Side-chain substitutions in a minibinder against the FDX-ACB domain of phenylalanine–tRNA ligase

The target is the FDX-ACB domain of the beta subunit of Clostridium tetani phenylalanine–tRNA ligase, the enzyme that attaches phenylalanine to its tRNA.

Target sequence: PKFPAVDRDMALLVDDEVLVQDIESIIRNKGGKILEDVKLFDVYKGAQIPEGKKSVAYSIVYRMPNRTLTDAEVNKVHDKIVRTLENNLGAELR

The site combines a strand segment from Asp37 to Val43, the nearby strand residue Lys54, and a helical stretch bearing Val20, Gln21, Glu24 and Arg28. Loops add Leu19 and the charged residues Asp16, Glu17, Lys45 and Glu51.

Starting binder sequence: QERYEVESELEPGAVIEAIWVFLSKGKVWLIIRFRDADGRRQTYDPVNKEVTSNIGITVRIRPR

Modelled complex:
Amino acid sequence: PKFPAVDRDMALLVDDEVLVQDIESIIRNKGGKILEDVKLFDVYKGAQIPEGKKSVAYSIVYRMPNRTLTDAEVNKVHDKIVRTLENNLGAELR
Amino acid sequence: QERYEVESELEPGAVIEAIWVFLSKGKVWLIIRFRDADGRRQTYDPVNKEVTSNIGITVRIRPR
């Protein structure tokens, strides 16, 4: 790729019933044109996870094909994604 | 502790990349990350023991 990516990992605590496809739909919708990729890389339920919930870990790649992104641009989009996940799906950032 | 087998049928060109299986609330939950026949990464949570995705994957879960 011609311009650098900005990588962000996040882990979300969600109810078991929350579908990962719904999480990814929000990420793609709110990520807009700077979103290059989203990948679910882990799902777990350990002793630290409340009954009825799961932890899902995502890797998100932000990039523009024609310029370098600033941290401020990425933060604005990333924060919107997180807020939407919290508000619409009851996700809790870990 | 119950053990489960996961059987899958894929359309040609589709590839499973990861499967997560867990028990909760007395039932089996499944999450699959795969690439479809066009090479796109997809993630899917069937809500029952047998499901066909809208992109050509059928997954069955049964006790061993």

This 64-residue minibinder meets the site through its second, third and fourth strands and adjoining loops. Each design is compared with the parent sequence, meaning the best one so far, and all mutations are in the binder. Both the structures and the effects on binding come from computation, not measurement.

1. Phe22Trp with Arg33Ser is computed to be about neutral, and neither is kept. The larger ring at position 22 still lies against target Lys45 and Lys54, while adding contact with Val43 and a hydrogen bond to Asp16. Ser33 gives up arginine's hydrogen bond to the target Leu40 backbone, and binder Ser24 and Lys25 gain hydrogen bonds to target Glu51. Contacts are thus redistributed without a net advantage.

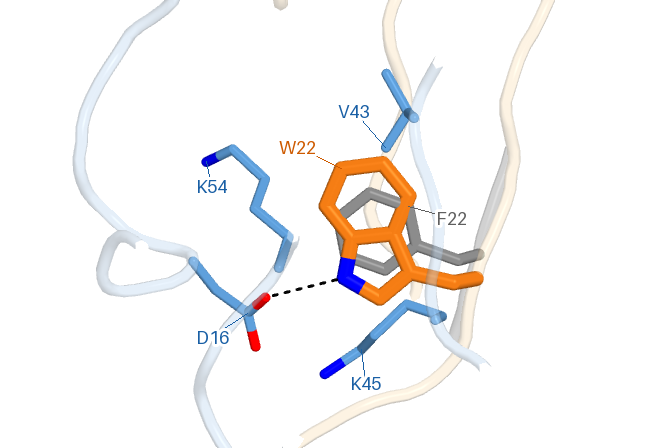
Phe22Trp, with the old side chain in gray, the new one in orange, and target Asp16, Val43, Lys45 and Lys54 in blue. Each close-up shows one of several predicted models, with close polar atoms joined by dashes; the text goes by what most predictions agree on, which may be fewer bonds.

2. Arg41Thr leaves the modelled interaction essentially unchanged. In the parent sequence, this fourth-strand arginine forms a salt bridge with target Asp37 and rests against Lys39, whereas threonine only grazes target Arg28 and Lys39. The salt bridge appears dispensable here, perhaps because exposed charges are nearly as well satisfied by water.

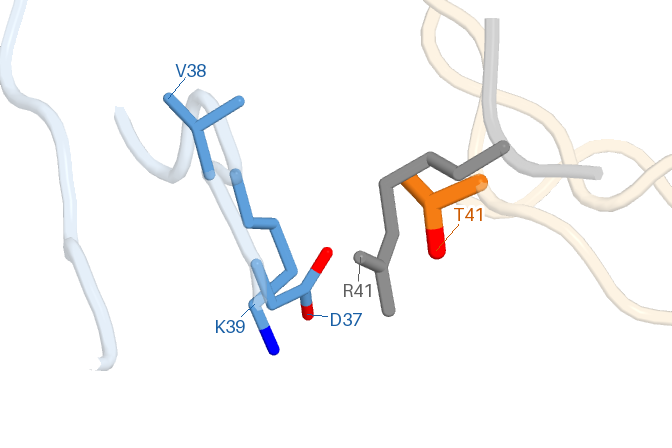
Arg41Thr beside target Asp37, Val38 and Lys39.

3. With Asp45Leu, the modelled interaction gets much weaker. The loop aspartate lies against target Leu19 and Val20, hydrogen bonds to the Val20 backbone, and uses its own backbone to bond with target Gln21. The mutant cannot be placed reliably on the target, so its contacts are unknown. Leucine's side chain cannot hydrogen bond, which may explain the loss despite the hydrophobic neighbors.

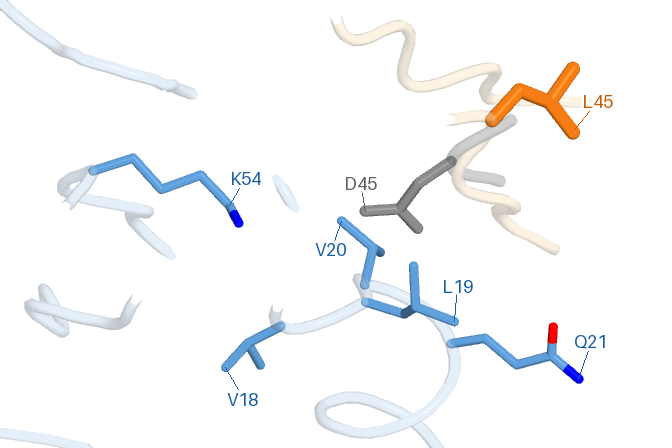
Asp45Leu with target Val18, Leu19, Val20, Gln21 and Lys54.

4. Phe22Trp alone is computed to be roughly neutral. As in the first design, the indole hydrogen bonds to target Asp16 and touches Val43 while preserving the contacts with Lys45 and Lys54. Phenylalanine probably already supplies what is useful here, a flat surface for the hydrocarbon portions of those lysines.

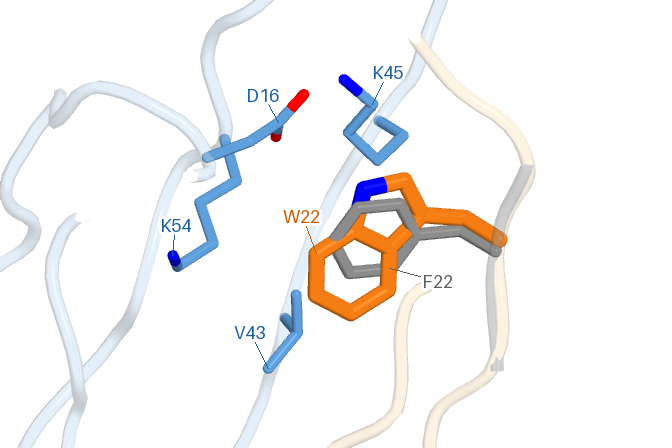
Phe22Trp among target Asp16, Val43, Lys45 and Lys54.

5. Trp20Tyr is computed to be unfavorable. From the binder's second strand, tryptophan spans target Leu40, Phe41, Asp42 and Val43, but the tyrosine design yields no dependable binding geometry. Aromatic character alone seems insufficient, and the broader two-ring indole may be needed to cover this stretch of strand.

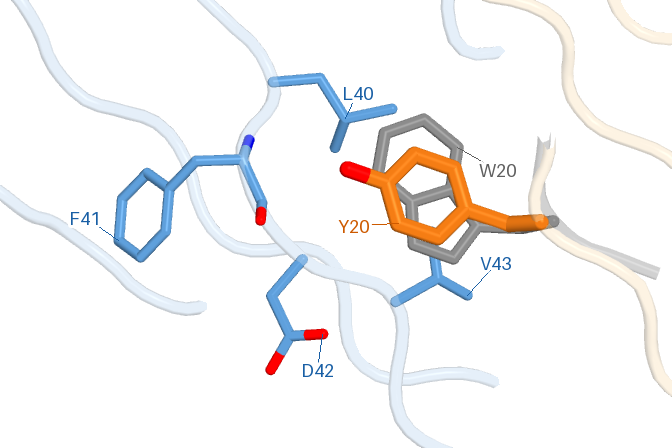
Trp20Tyr against target Leu40, Phe41, Asp42 and Val43.

6. Val15Thr together with Asp38Asn makes little difference to the modelled interaction. The first puts a hydroxyl on the second strand, and the second removes a negative charge from a loop. Neither position has a persistent contact with the target before or after mutation, which is consistent with the result.

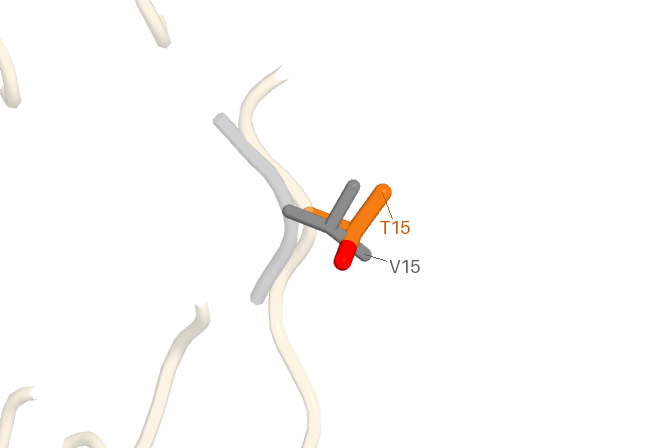
Val15Thr, with no target residue near enough to be drawn.

7. Arg33Ser by itself is computed to be about neutral, so the starting binder remains the parent sequence. The third-strand arginine hydrogen bonds to the target Leu40 backbone, but also lies against the similarly charged target Lys39. Serine makes no lasting contact. Relief of repulsion may offset the lost bond, or the arginine may simply contribute little.

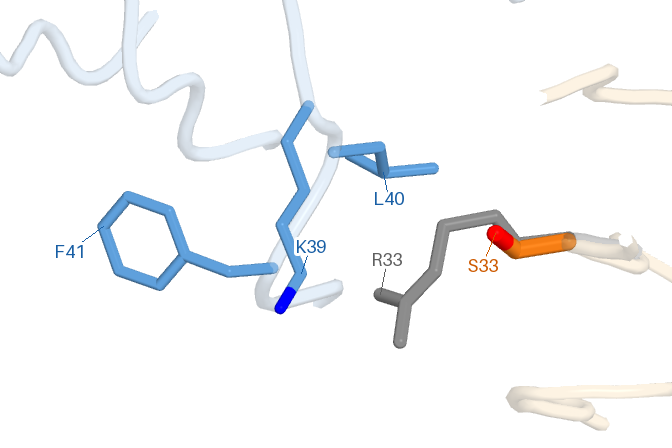
Arg33Ser near target Lys39, Leu40 and Phe41.

8. When Ala14Ile and Thr43Ser are combined, the modelled interaction gets stronger, and this design becomes the parent sequence. Loop position 14 has no stable target contact in either form. Ser43 retains threonine's contact with target Val20 and hydrogen bond to Glu24, and adds contact with target Leu40 and a bond from its own backbone to Glu24. Nearby, the binder Arg41 backbone bonds to target Arg28 and binder Tyr44 meets target Gln21, although binder Asp45 loses its hold on target Val20. The smaller side chain may let the fourth strand settle against the helix, but neither mutation is tested alone, so the gain belongs to the pair.

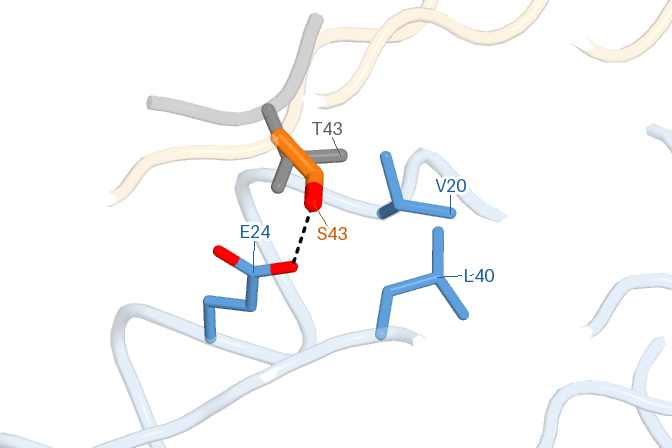
Thr43Ser with target Val20, Glu24 and Leu40.

9. Trp20Lys with Lys25Arg is computed to be highly unfavorable. The parent sequence has Trp20 across the target strand and Lys25 in a salt bridge with target Glu17, while the mutant's placement is uncertain. Exchanging a broad ring for a flexible, charged chain is the more drastic change and the likelier cause, though this design does not separate the two.

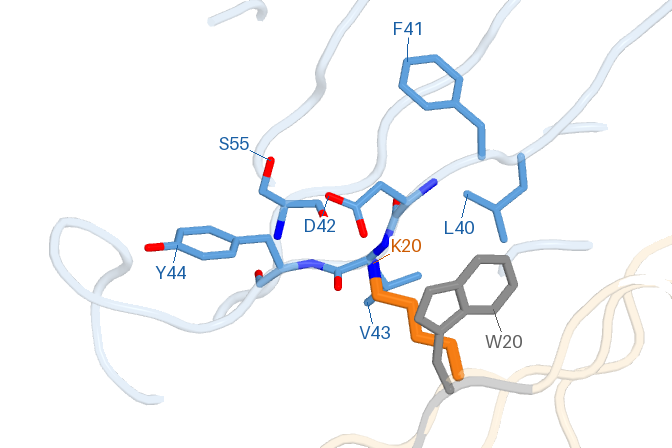
Trp20Lys, with the variant superimposed on the earlier design's pose, beside target Leu40 through Tyr44 and Ser55.

10. Ser43Asn makes the modelled interaction weaker. Asparagine still touches target Val20 and Leu40 and hydrogen bonds to Glu24, but the bond from its backbone to Glu24 is absent. Binder Asp45 regains target Val20 while losing a salt bridge that it makes with target Lys54 in the parent sequence. These shifts suggest that the bulkier amide changes how the strand sits on the helix.

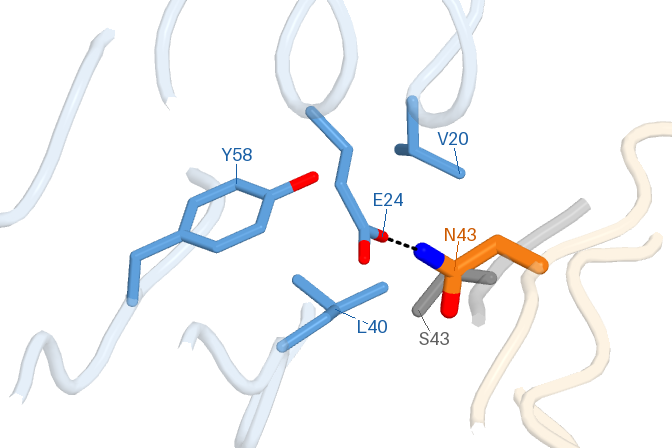
Ser43Asn among target Val20, Glu24, Leu40 and Tyr58.

11. Ser43Pro is computed to be strongly unfavorable. Proline touches target Glu24 but forms neither of serine's hydrogen bonds to it, and no longer reaches target Val20 or Leu40. The neighboring contacts with target Arg28 and Gln21 also disappear. Having neither a hydroxyl nor a backbone NH, and fitting poorly in strands, proline probably disturbs this whole segment.

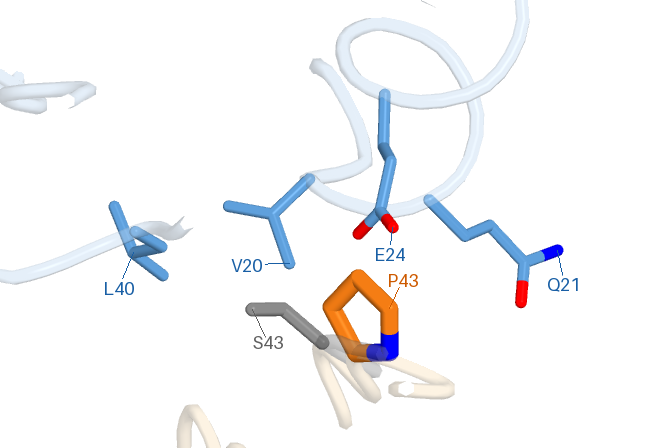
Ser43Pro beside target Val20, Gln21, Glu24 and Leu40.

12. With Arg33Phe and Arg41Asp, the modelled interaction gets far weaker. Phe33 rests on target Leu40 without arginine's hydrogen bond, and Asp41 forms a salt bridge with target Lys39 in place of the one with Asp37. Meanwhile, binder Trp20 loses contact with target Leu40, Phe41 and Asp42. That loss plausibly outweighs the new charge pair, but it cannot be assigned to either mutation alone.

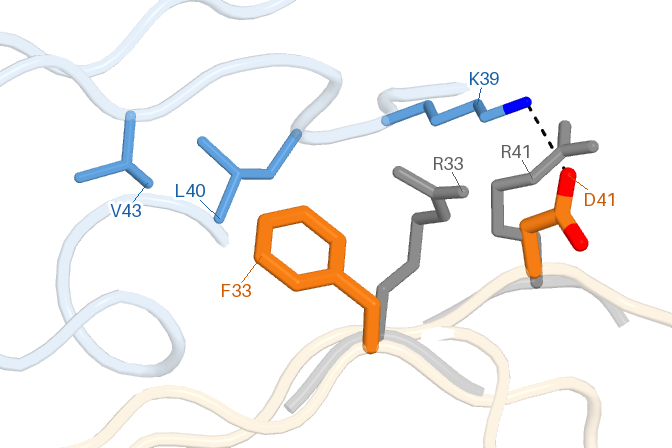
Arg41Asp and Arg33Phe, with the old binder superimposed on the new pose, near target Lys39, Leu40 and Val43.

13. Lys49Pro is computed to be favorable and is carried forward with Ile14 and Ser43. Neither lysine nor proline at this loop position engages the target consistently, so the contacts do not explain the gain. One possibility is that proline, by restricting backbone rotation, steadies the loop in a useful shape.

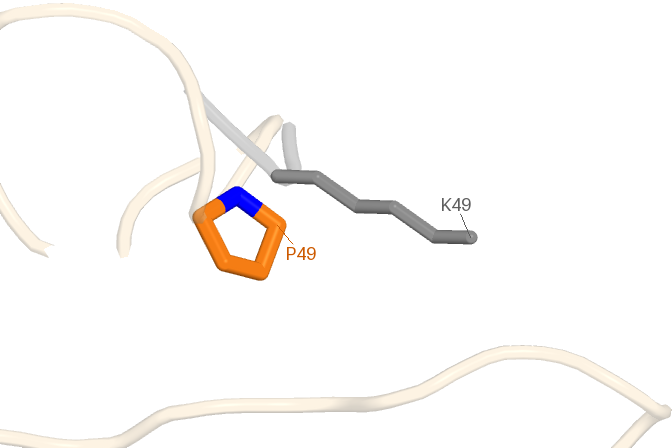
Lys49Pro, with no target residue close enough to show.

14. Ser24Glu weakens the modelled interaction. In the parent sequence, this second-strand serine hydrogen bonds to both target Asp16 and Lys45. Glutamate forms a salt bridge with that lysine but brings negative charge close to the aspartate, and binder Lys25 and Trp29 both lose contact with target Glu17. A small neutral hydroxyl seems better suited to serving two oppositely charged partners.

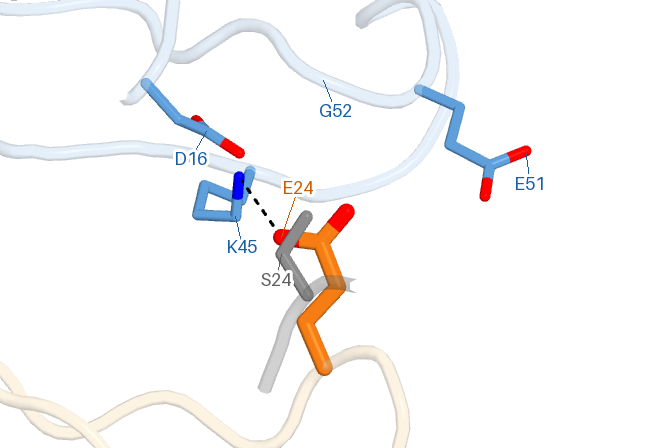
Ser24Glu with target Asp16, Lys45, Glu51 and Gly52.

15. Arg41Pro is computed to be unfavorable. The backbone hydrogen bond to target Arg28 survives, but the salt bridge with target Asp37 and the contact with Lys39 do not. Since threonine gives up the same salt bridge without penalty, albeit in an earlier parent sequence, strain from proline in the fourth strand is the more plausible explanation.

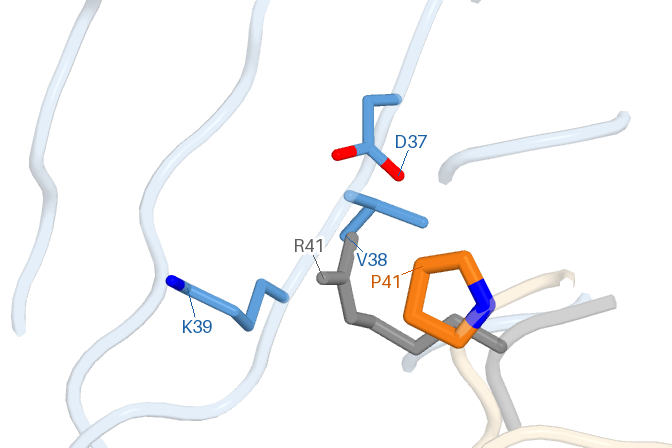
Arg41Pro near target Asp37, Val38 and Lys39.

16. With Trp20Arg, the modelled interaction gets much weaker. No well-defined complex emerges to compare with tryptophan's coverage of target Leu40 through Val43. Arginine has a planar end group, but it is charged and sits on a flexible chain. Taken with the tyrosine and lysine designs, this points to a need for a large, rigid, mostly nonpolar surface.

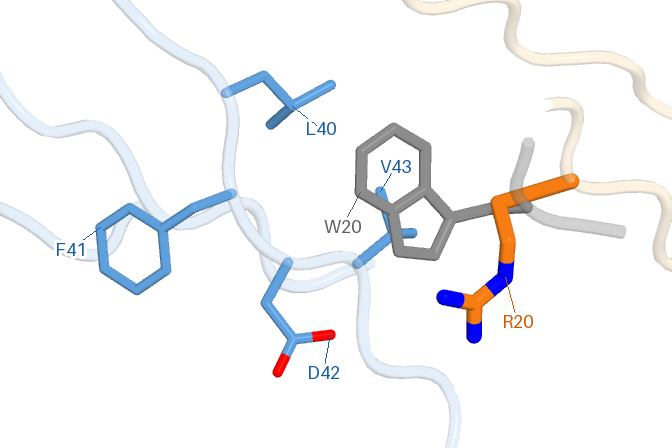
Trp20Arg against target Leu40, Phe41, Asp42 and Val43.

17. Lys25Asn is computed to be close to neutral and is not retained. This loop residue gives up its salt bridge with target Glu17 and instead lies against target Glu51, hydrogen bonding to it through its own backbone. One polar contact may be standing in for the other, and a positive charge does not appear essential.

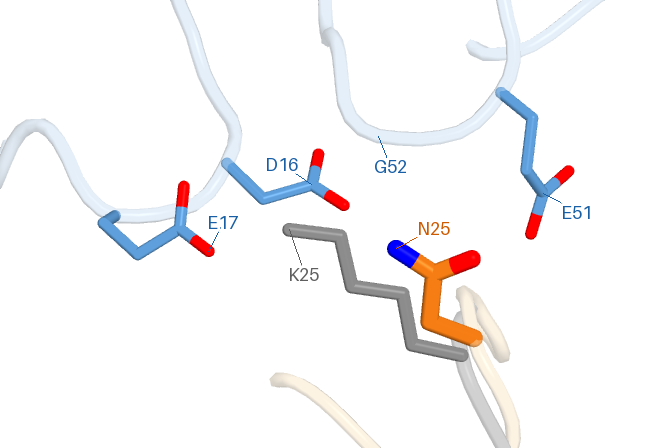
Lys25Asn with target Asp16, Glu17, Glu51 and Gly52.

18. Lys25Arg leaves the modelled interaction about the same, and lysine stays. Arginine keeps the salt bridge with target Glu17, adds another with Asp16, and touches target Glu51 and Gly52, all without evident benefit. Its neutrality here supports the inference that Trp20Lys causes the loss in design 9.

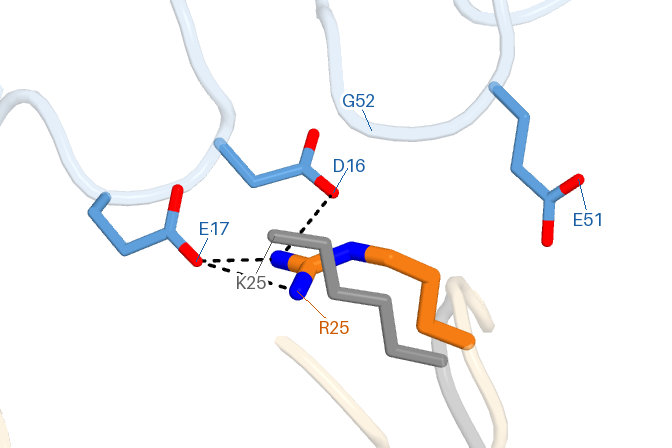
Lys25Arg beside target Asp16, Glu17, Glu51 and Gly52.

19. Leu10Ala is computed to be favorable and enters the parent sequence. The position lies in the first strand, where neither side chain makes sustained contact with the target. An indirect effect on the binder's own packing is conceivable, but the interface contacts offer no explanation.

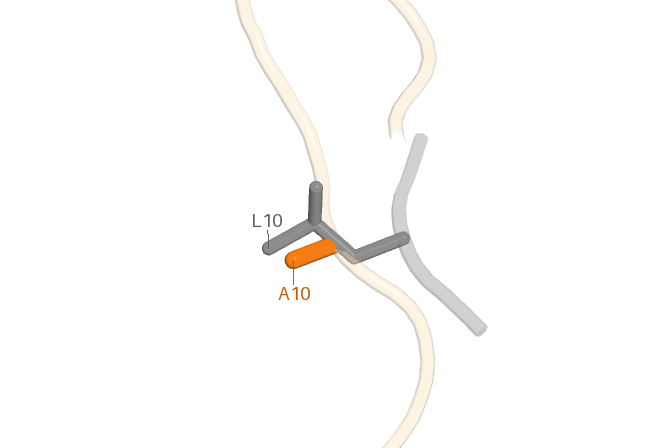
Leu10Ala, with no target residue within drawing range.

Design 19 is the best overall. It carries Leu10Ala, Ala14Ile, Thr43Ser and Lys49Pro, its interface is predicted with confidence, and its modelled interaction is much stronger than that of the starting binder.

Final binder sequence: QERYEVESEAEPGIVIEAIWVFLSKGKVWLIIRFRDADGRRQSYDPVNPEVTSNIGITVRIRPR

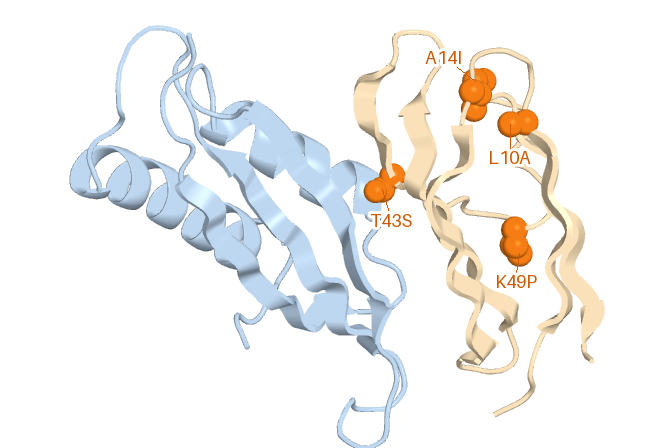
The whole final complex, with the target in pale blue, the binder in pale orange, and side chains that differ from the start as orange spheres.

The predictions favor a binder that lays tryptophan at position 20 across target Leu40 through Val43 and meets the helical stretch with compact polar residues. Serine is preferred to asparagine or proline at position 43, opposite target Glu24, and aspartate to leucine at position 45, where it finally pairs with target Lys54. At position 24, a small neutral hydrogen-bonding residue suits target Asp16 and Lys45. Binder Ile31, against target Val20, Val43 and Lys54, binder Trp29, against target Asp16 and Glu17, and binder Tyr44, against target Gln21, also line the interface, although alternatives to them are untested.

Binder positions 22, 25, 33 and 41 each tolerate some substitution, and extra hydrogen bonds or salt bridges at 22 and 25 bring no predicted gain. Outside the contact surface, the predictions favor Ala10 and Pro49 in the binder, with Ile14 supported only in company with Ser43. They argue against replacing binder Trp20, placing glutamate at position 24 beside target Asp16, combining Phe33 with Asp41 in the binder, and introducing proline at position 41 or 43 of its fourth strand.